Target: DUF721 domain-containing protein, from Thiomonas (possibly one domain of it).
Target sequence: MRAINSHARNDRFSLLLHREAAGAVARDEALLVRAEAILRSWKQSNGINACRDWDEWLSLIARGPSVVVQVMVSEDEYATRLRQSSPFSVLVPPRKRWALLKEAKHEQGAA
Starting binder, a nanobody: QVQLQESGGGLVQAGGSLRLSCAASGSIKSAILAGWYRQAPGKQRELVAAITLSGYKVYANSVKGRFTISRDNAANTVYLQMNSLKPEDTAVYYCNVFRLLGRWDVEDYWGQGTQVTVSS

Here is the predicted structure of the unmutated complex.
């Protein structure tokens, strides 16, 4: 991924991914259980190097699906940072992730 | 590849108990989540219980206090002990193993299902 455009492209790609994942969570709250399992696996595998944002995601999940969905789709800086550490991007199917990456690249190029 | 086979379903009277087993054809030590879902006719599949690799357990509100999930990684088996069964628990029960590959990919494995029927 290229340095100058990669931050803006990554943030947009991450938002598009999370919009997709938020729709899936709204239809099936059991996806939060999978997200929690991913976070706990990442924490265990990384030990003292674990990302503090993973605990923030676990806290949001514990508060319920409405709070999680709001953060997933918010465009503020807090949500943008959290999406970089999110388990929900993994839960979007690979073909869909690829399509959304192309969409993010196109939007960057259209400027 | 992991193949899952459920057993232990059947017909039981309300208030009775059943124990479901899910035997995996391969190791489930890398399965970050294993669990049981159920689907009644005309309804969407719903999560019943799940257990993480570390042993943390999650239950649907409708089954808390009545069902207990466990896993035996050495035996490659996931269990669901179902006590105080109600007619509303009637469904096909599916075993699920959820595996994380690296950081970016997940795999789902599903059994073919076992029928649980709870009569009044």
């Amino acid at each position: 991924m290229r340095a100058i455009n990669s931050h803006a492209r990554n943030d947009r790609f991450s938002l598009l991914l999370h919009r997709e994942a938020a729709g899936a969570v709204a239809r099936d709250e059991a996806l939060l259980v999978r997200a929690e399992a991913i976070l706990r696996s990442w924490k265990q595998s990384n030990g003292i190097n674990a990302c503090r944002d993973w605990d923030e995601w676990l806290s949001l999940i514990a508060r319920g699906p409405s709070v999680v969905v709001q953060v997933m789709v918010s465009e503020d800086e807090y949500a943008t940072r959290l999406r970089q550490s999110s388990p929900f991007s993994v839960l979007v199917p690979p073909r869909k992730r690829w399509a959304l990456l192309k969409e993010a690249k196109h939007e960057q190029g259209a400027a | 590849q992991v193949q899952l086979q459920e057993s232990g379903g059947g017909l039981v009277q309300a208030g009775g108990s059943l124990r479901l087993s899910c035997a995996a054809s391969g190791s489930i030590k890398s399965a970050i989540l294993a669990g049981w879902y159920r689907q009644a006719p005309g309804k969407q599949r719903e999560l019943v219980a799940a257990i993480t690799l570390s042993g943390y357990k999650v239950y649907a509100n409708s089954v808390k206090g009545r069902f207990t999930i466990s896993r035996d990684n050495a035996a490659n088996t996931v269990y669901l002990q179902m006590n105080s069964l109600k007619p509303e628990d009637t469904a096909v029960y599916y075993c699920n193993v959820f595996r994380l590959l690296g950081r970016w990919d997940v795999e789902d494995y599903w059994g073919q299902g076992t029928q649980v029927t709870v009569s009044s």

No binding result given here was measured at the bench; each one, like each structure, is the output of a computer model. Residues are numbered sequentially along each chain.

## Round 1: Y56K

The starting design is the first parent sequence, meaning the best design so far. The change replaces Y56 in the binder's CDR2, which makes only light contact with target residues E36 and R40.

Scored the Y56K variant; predicted verdict: beneficial. K56 now forms a modelled salt bridge with target E36. A likely reason is charge: a lysine can pair with the acidic E36, which a neutral tyrosine cannot. Y56K joins the parent sequence.

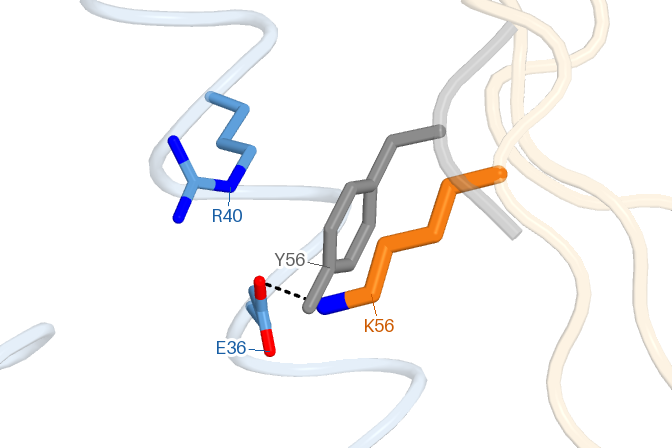
Close-up of Y56K with target residues E36 and R40; the old side chain is gray, the new one orange and the target's residues blue. Throughout, dashed lines are the polar contacts of just the one model drawn; a bond that most other predictions lack is treated as absent in the text.

## Round 2: T52M

T52, also in CDR2, has no lasting contact with the target. The change gives this position a longer, greasier side chain.

With T52M, the binder is expected to bind more tightly. M52 lies against target E36 and A37, where the threonine reached nothing. The gain probably comes from the added nonpolar surface, some of it against A37. T52M is carried forward alongside Y56K.

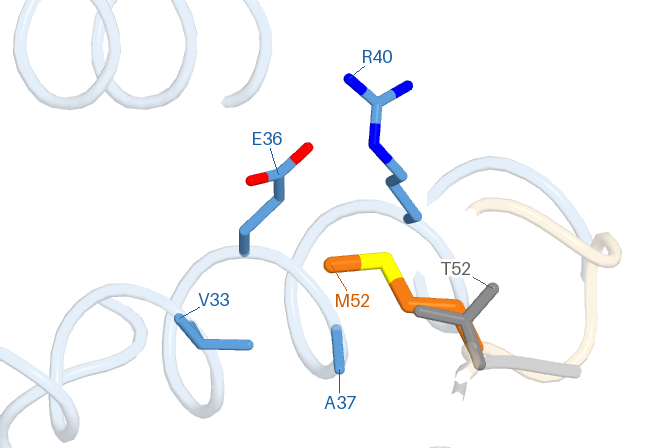
Close-up of T52M with target residues V33, E36, A37 and R40.

## Round 3: V58S

V58 sits near the end of CDR2 and rests against target V33. The change swaps a nonpolar side chain for a small polar one.

V58S likely makes the binder, relative to the parent sequence, neither tighter nor looser. S58 keeps only a faint contact with V33, so the valine's packing probably contributes little here. The parent sequence stays as it was.

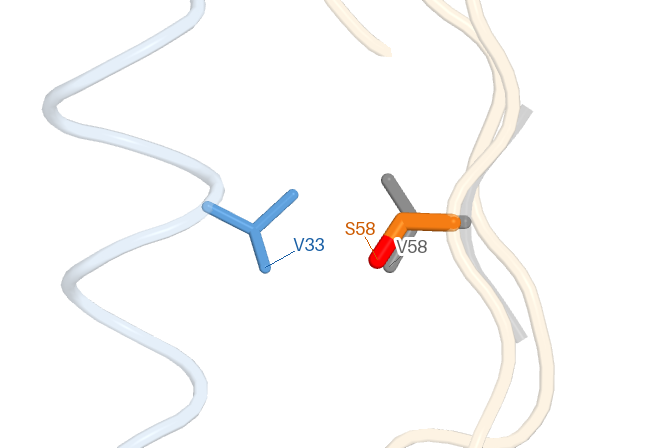
Close-up of V58S with target residue V33.

## Round 4: D105Y

D105, in CDR3, lightly touches target V90 and R97. The change removes its negative charge and adds an aromatic ring.

Swapped into the parent sequence, the D105Y change is predicted not to alter binding to the target. Y105 still grazes V90 but loses R97. Elsewhere, the backbone of binder R103 hydrogen-bonds to target W42, and R103 also packs against W54. These new contacts may offset the lost one. The change is not kept.

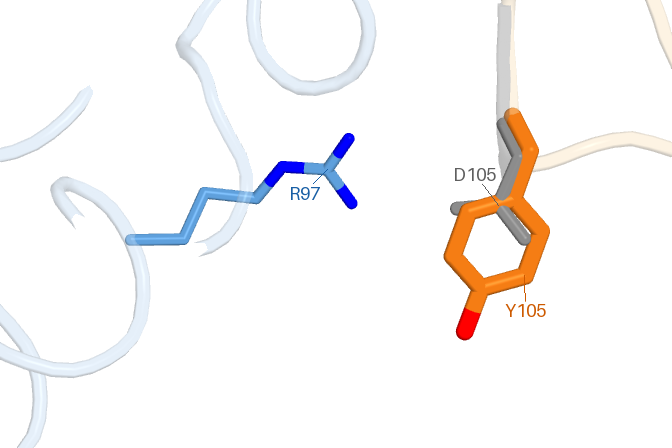
Close-up of D105Y with target residue R97.

## Round 5: L33W, M52W, F98K, V106M

Four changes come together. In CDR1, L33 packs against target V33, R34 and A37. In CDR2, M52 covers E36 and A37. In CDR3, F98 lies on R34 and I38, while V106 lightly touches V90.

Scored the L33W, M52W, F98K, V106M variant; predicted verdict: detrimental, by a wide margin. The model finds no dependable placement for this binder, so no new contacts can be read. F98K sets a positive charge where the old residue met the positive R34, which may contribute, but the four effects cannot be separated. The parent sequence stands.

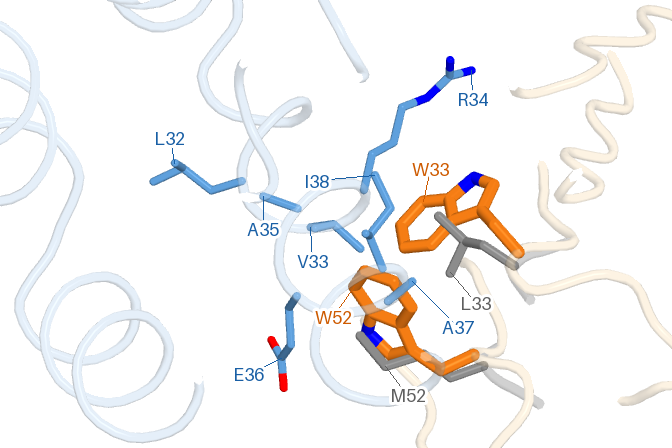
Close-up of M52W and L33W, with the variant laid onto the earlier design's pose, and target residues L32, V33, R34, A35, E36, A37 and I38.

## Round 6: R99M

R99 is in CDR3 but has no lasting contact with the target. The change trades its positive charge for a nonpolar side chain.

With R99M, the binder is expected to bind just as tightly. M99 finds no lasting contact either. The side chain at this position probably takes little part in the interface. The parent sequence is unchanged.

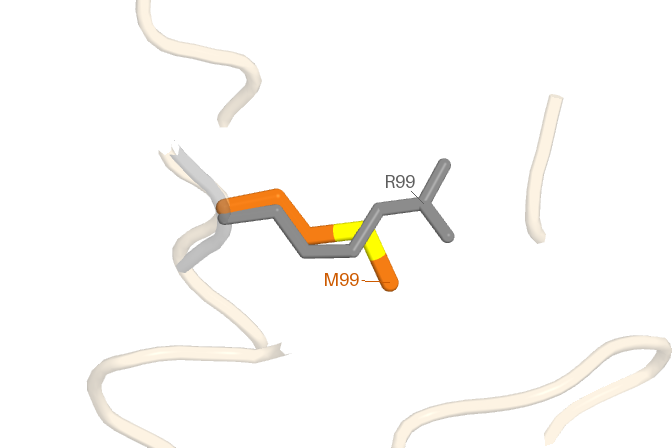
Close-up of R99M, with no target residue close enough to be drawn.

## Round 7: L33N, F98L, V106D, D108R

Another set of four. L33 packs against target V33, R34 and A37; F98 against R34 and I38; V106 lightly touches V90. D108, late in CDR3, holds a salt bridge with target R34.

The L33N, F98L, V106D, D108R set likely makes the binder, relative to the parent sequence, a much looser binder. Again the modelled placement is too uncertain to yield contacts. D108R replaces an acid facing R34 with another positive charge, a plausible source of repulsion, though the blame cannot be assigned to any single change. None is carried forward.

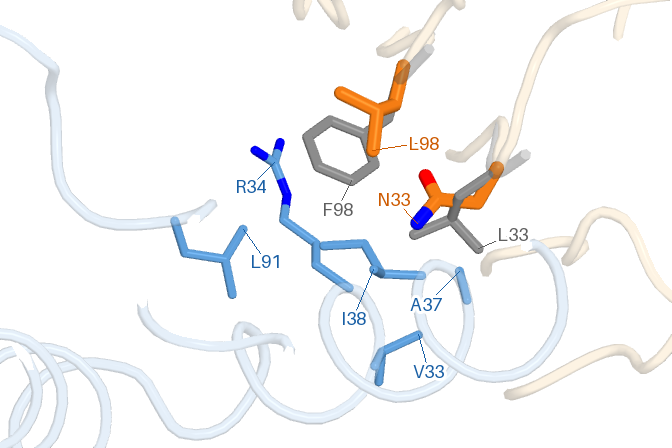
Close-up of L33N and F98L, with the variant laid onto the earlier design's pose, and target residues V33, R34, A37, I38 and L91.

## Round 8: R103Y

R103, in CDR3, packs its side chain against target W42. The change substitutes an aromatic residue for a charged one.

Swapped into the parent sequence, the R103Y change is predicted to leave binding to the target unaltered. Y103 still packs on W42, and its side chain adds a hydrogen bond to target N46. Both arginine and tyrosine can lie against a tryptophan, which may be why the exchange is even. The extra hydrogen bond brings no predicted gain, and the parent sequence remains.

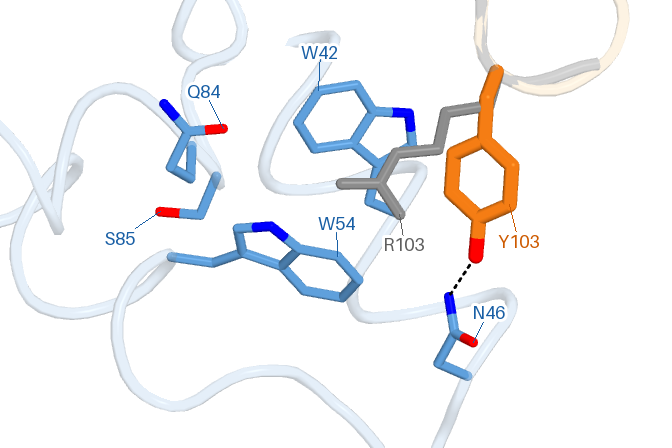
Close-up of R103Y with target residues W42, N46, W54, Q84 and S85.

## Round 9: L100T

L100, in CDR3, makes slight contact with target I38, S41, W42 and V90. The change puts a smaller, more polar side chain there.

Scored the L100T variant; predicted verdict: inconsequential. T100 packs on I38. Nearby, binder W104 now packs on target L17, and V106 packs on V90. Those gains may make up for the leucine's lost nonpolar surface. The parent sequence does not change.

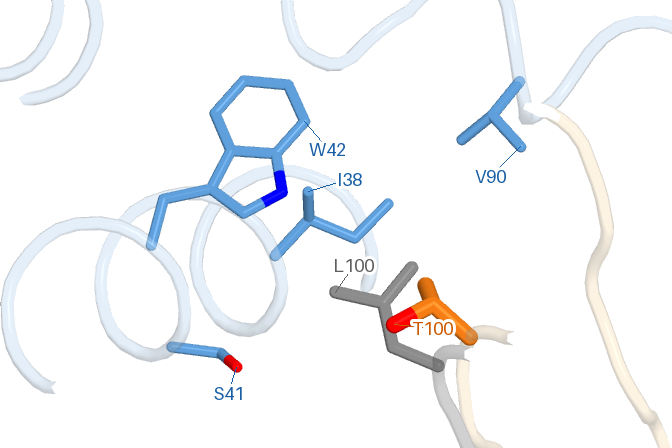
Close-up of L100T with target residues I38, S41, W42 and V90.

## Round 10: A50R

A50 is a small residue in CDR2 that grazes target V33. The change introduces a long, positively charged side chain.

With A50R, the binder is expected to bind far less tightly. No trustworthy placement emerges from the model, so there are no new contacts to describe. The likely problem is size and charge: arginine is much bulkier than alanine, and V33 offers its charge no partner. The change is dropped.

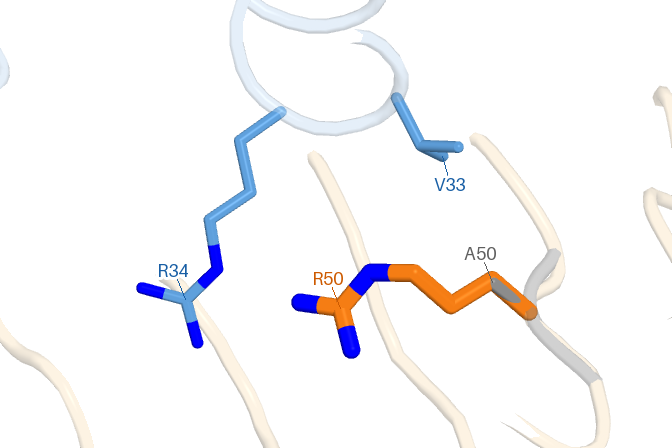
Close-up of A50R, with the variant laid onto the earlier design's pose, and target residues V33 and R34.

## Round 11: V58W

V58 in CDR2 comes up again, still resting on target V33. This time the change goes to a large aromatic residue.

V58W likely makes the binder, relative to the parent sequence, neither tighter nor looser. W58 also packs on V33, and binder V106 now packs on target V90. With serine giving the same outcome earlier, side-chain size at position 58 seems to matter little. The parent sequence is kept.

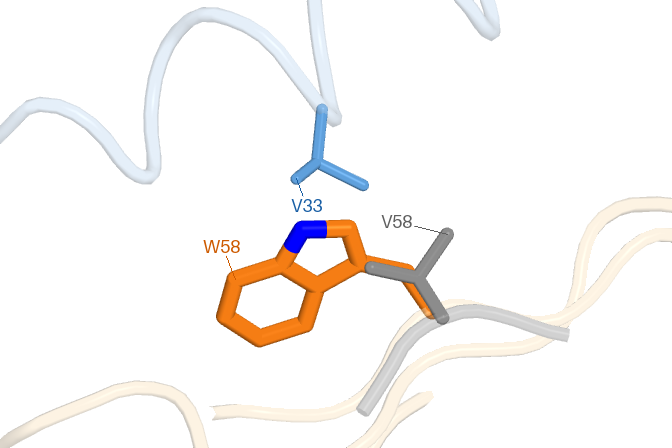
Close-up of V58W with target residue V33.

## Round 12: L33F

L33, in CDR1, packs on target V33, R34 and A37. Here it changes alone, to phenylalanine.

Swapped into the parent sequence, the L33F change is predicted to impair binding to the target. Yet F33 keeps all three contacts, binder Y37 gains a hydrogen bond to target R34, and binder L100 packs on I38. The contacts therefore do not explain the loss. The larger, stiffer ring may simply fit less well than leucine. The parent sequence holds.

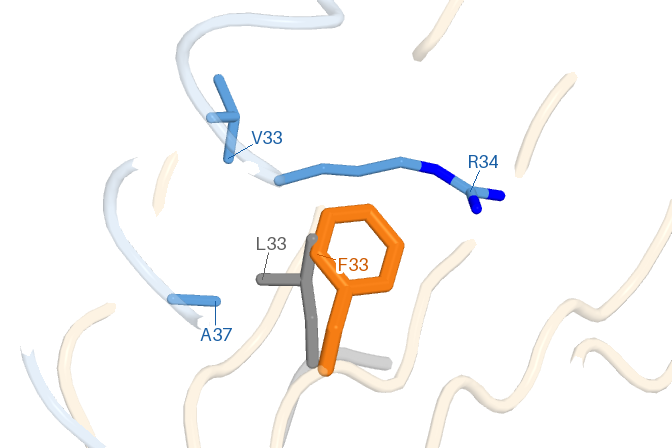
Close-up of L33F with target residues V33, R34 and A37.

## Round 13: L33D, L53M, R103F, V106T

Four changes once more. L33 packs on target V33, R34 and A37; L53, in CDR2, brushes Q44; R103 packs on W42; V106 lightly touches V90.

Scored the L33D, L53M, R103F, V106T variant; predicted verdict: detrimental. D33 forms a salt bridge with R34 and still packs on A37, but no longer on V33. F103 packs on W42 and W54, while M53 and T106 keep the old light contacts. The new salt bridge may not repay the nonpolar contact lost at position 33, though the set does not isolate that change. Nothing is carried forward.

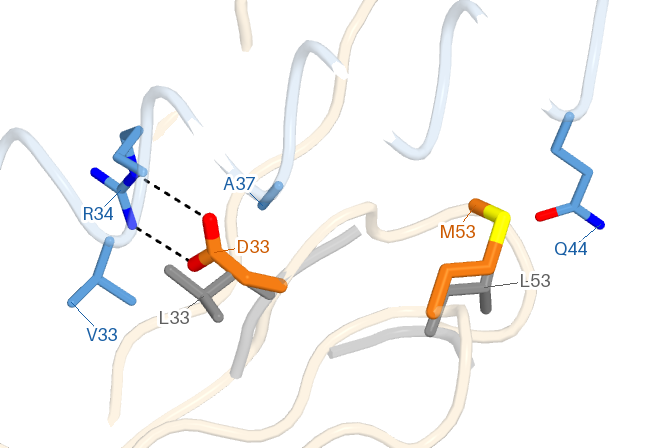
Close-up of L33D and L53M with target residues V33, R34, A37 and Q44.

## Round 14: D105N

D105, in CDR3, lightly touches target V90 and R97. The change removes the charge while nearly preserving the size.

With D105N, the binder is expected to bind just as tightly. N105 keeps the same two light contacts. The negative charge near R97 therefore seems to add little. The parent sequence stays in place.

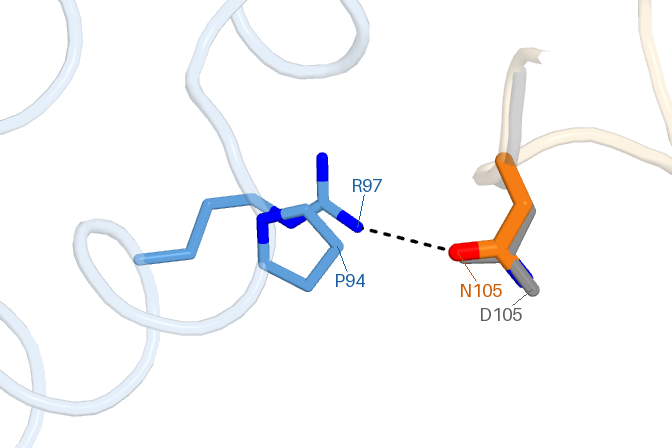
Close-up of D105N with target residues P94 and R97.

## Round 15: L53Q

L53, in CDR2, only brushes target Q44. The change makes it polar.

L53Q likely makes the binder, relative to the parent sequence, neither tighter nor looser. Q53 brushes S41 instead of Q44. One faint contact replaces another, which fits the flat outcome. The parent sequence is retained.

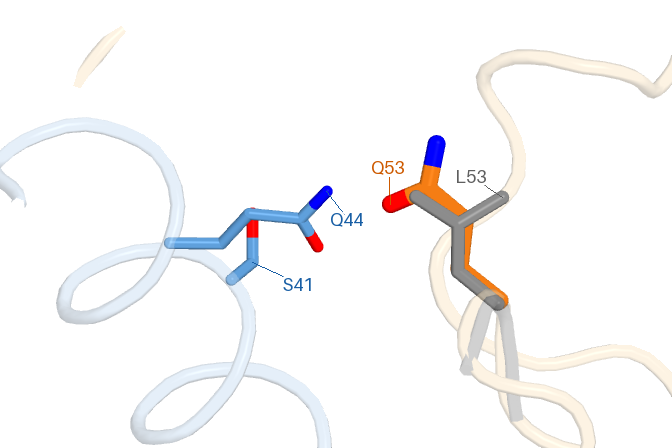
Close-up of L53Q with target residues S41 and Q44.

## Round 16: D105E

D105 changes again, with its light contacts to target V90 and R97. Glutamate keeps the negative charge on a longer side chain.

Swapped into the parent sequence, the D105E change is not expected to alter binding to the target. E105 has no lasting contact at all. As with tyrosine and asparagine, the outcome suggests that this position bears little of the load. The change is left out.

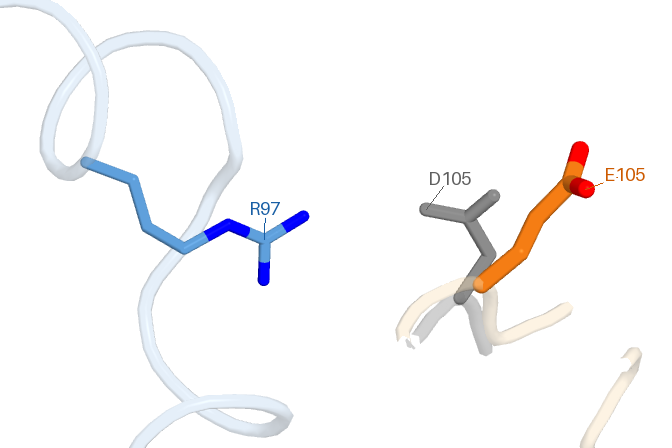
Close-up of D105E with target residue R97.

## Round 17: V58P

V58, in CDR2, packs on target V33. The change is to proline, which is more rigid.

Scored the V58P variant; predicted verdict: inconsequential. P58 only grazes V33, while binder K56 now packs on E36. This is the third replacement at position 58 with a level outcome, so its contact with V33 is probably not critical. The parent sequence goes on unchanged.

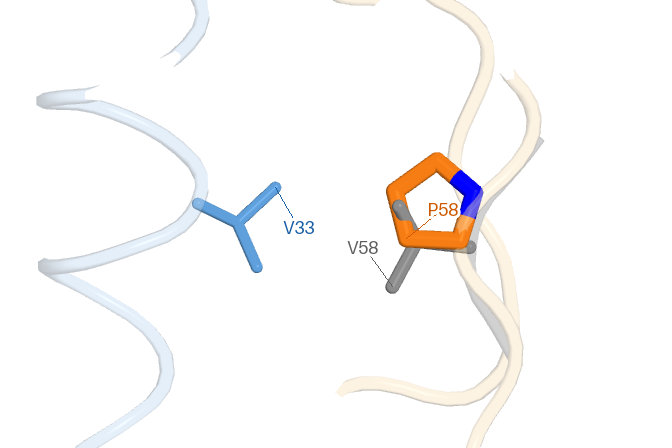
Close-up of V58P with target residue V33.

## Round 18: I28L, A34M, V58S, W104D

Four changes are made together. I28 and A34, both in CDR1, have no lasting target contact. V58 packs on target V33, and W104, in CDR3, lightly touches V90 and R97.

With I28L, A34M, V58S and W104D, the binder is expected to bind more tightly. L28 and M34 still touch nothing lasting, S58 packs on V33, and D104 keeps light contact with V90 and R97. The backbone of R103 gains a hydrogen bond to W42. D104 puts a negative charge near the positive R97, which may help, but the set does not show which change matters. V58S alone was neutral. All four enter the parent sequence.

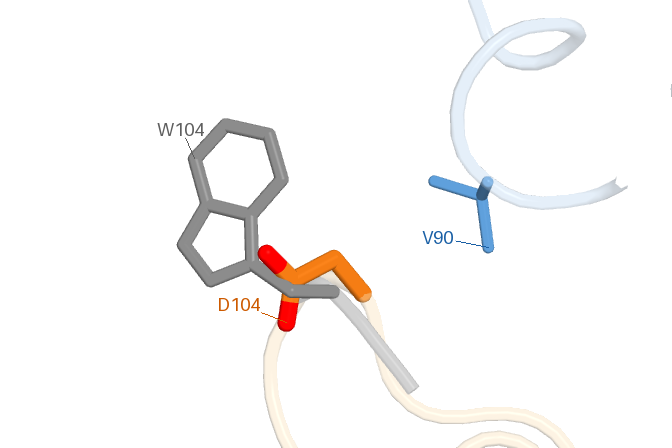
Close-up of W104D with target residue V90.

## Round 19: L100F

L100, in CDR3, lightly touches target I38, S41, W42 and V90. The change adds an aromatic ring.

L100F likely makes the binder, relative to the parent sequence, a much looser binder. F100 packs on W42, but R103 loses both its backbone hydrogen bond to W42 and its packing there. The bulkier ring may be displacing R103 from that tryptophan. The change is rejected.

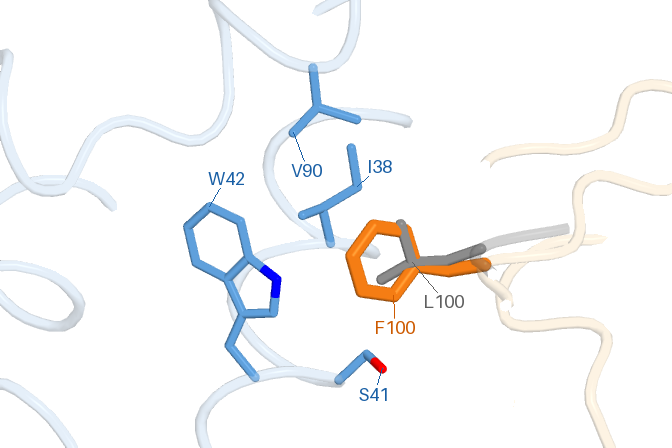
Close-up of L100F with target residues I38, S41, W42 and V90.

## What this target wants from a binder

The best design overall is the parent sequence from round 18, with T52M, Y56K, I28L, A34M, V58S and W104D. It is predicted to bind far more tightly than the start.

Final binder sequence: QVQLQESGGGLVQAGGSLRLSCAASGSLKSAILMGWYRQAPGKQRELVAAIMLSGKKSYANSVKGRFTISRDNAANTVYLQMNSLKPEDTAVYYCNVFRLLGRDDVEDYWGQGTQVTVSS

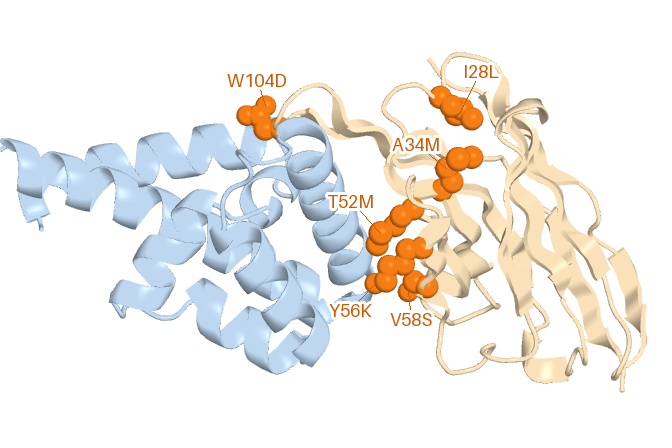
The whole final complex, with the target pale blue, the binder pale orange and the side chains that differ from the start shown as orange spheres.

The predictions favor a nonpolar centre ringed by well-placed charges. At position 33, leucine is the one to keep: phenylalanine alone is predicted to weaken binding, and the sets containing tryptophan, asparagine or aspartate also lose. I32 and L47 add nonpolar contacts to target A37 and A30, among others, but neither was varied. F98 covers R34, I38 and L91; it was replaced only within losing sets, so keeping it is sensible but unproven.

In CDR2, a methionine at 52 and a lysine at 56 are each favored on their own, the lysine pairing with E36. Position 50 should stay small, since arginine there is predicted to be very costly. Position 58 tolerates serine, tryptophan and proline.

In CDR3, an acid at 108 suits target R34, and N96 hydrogen-bonds to the same residue; the first was tested only in a set, the second not at all. Position 103 should rest on W42, which arginine and tyrosine manage equally well. At position 100, threonine is tolerated but phenylalanine is not, though the two were tried in different parent sequences. Positions 99 and 105 accept the replacements tried, as does 53 with glutamine, so they offer little leverage.

Above all, the predictions advise against bulk in tight spots and against positive charge facing R34. They also show that an added contact does not guarantee a better binder.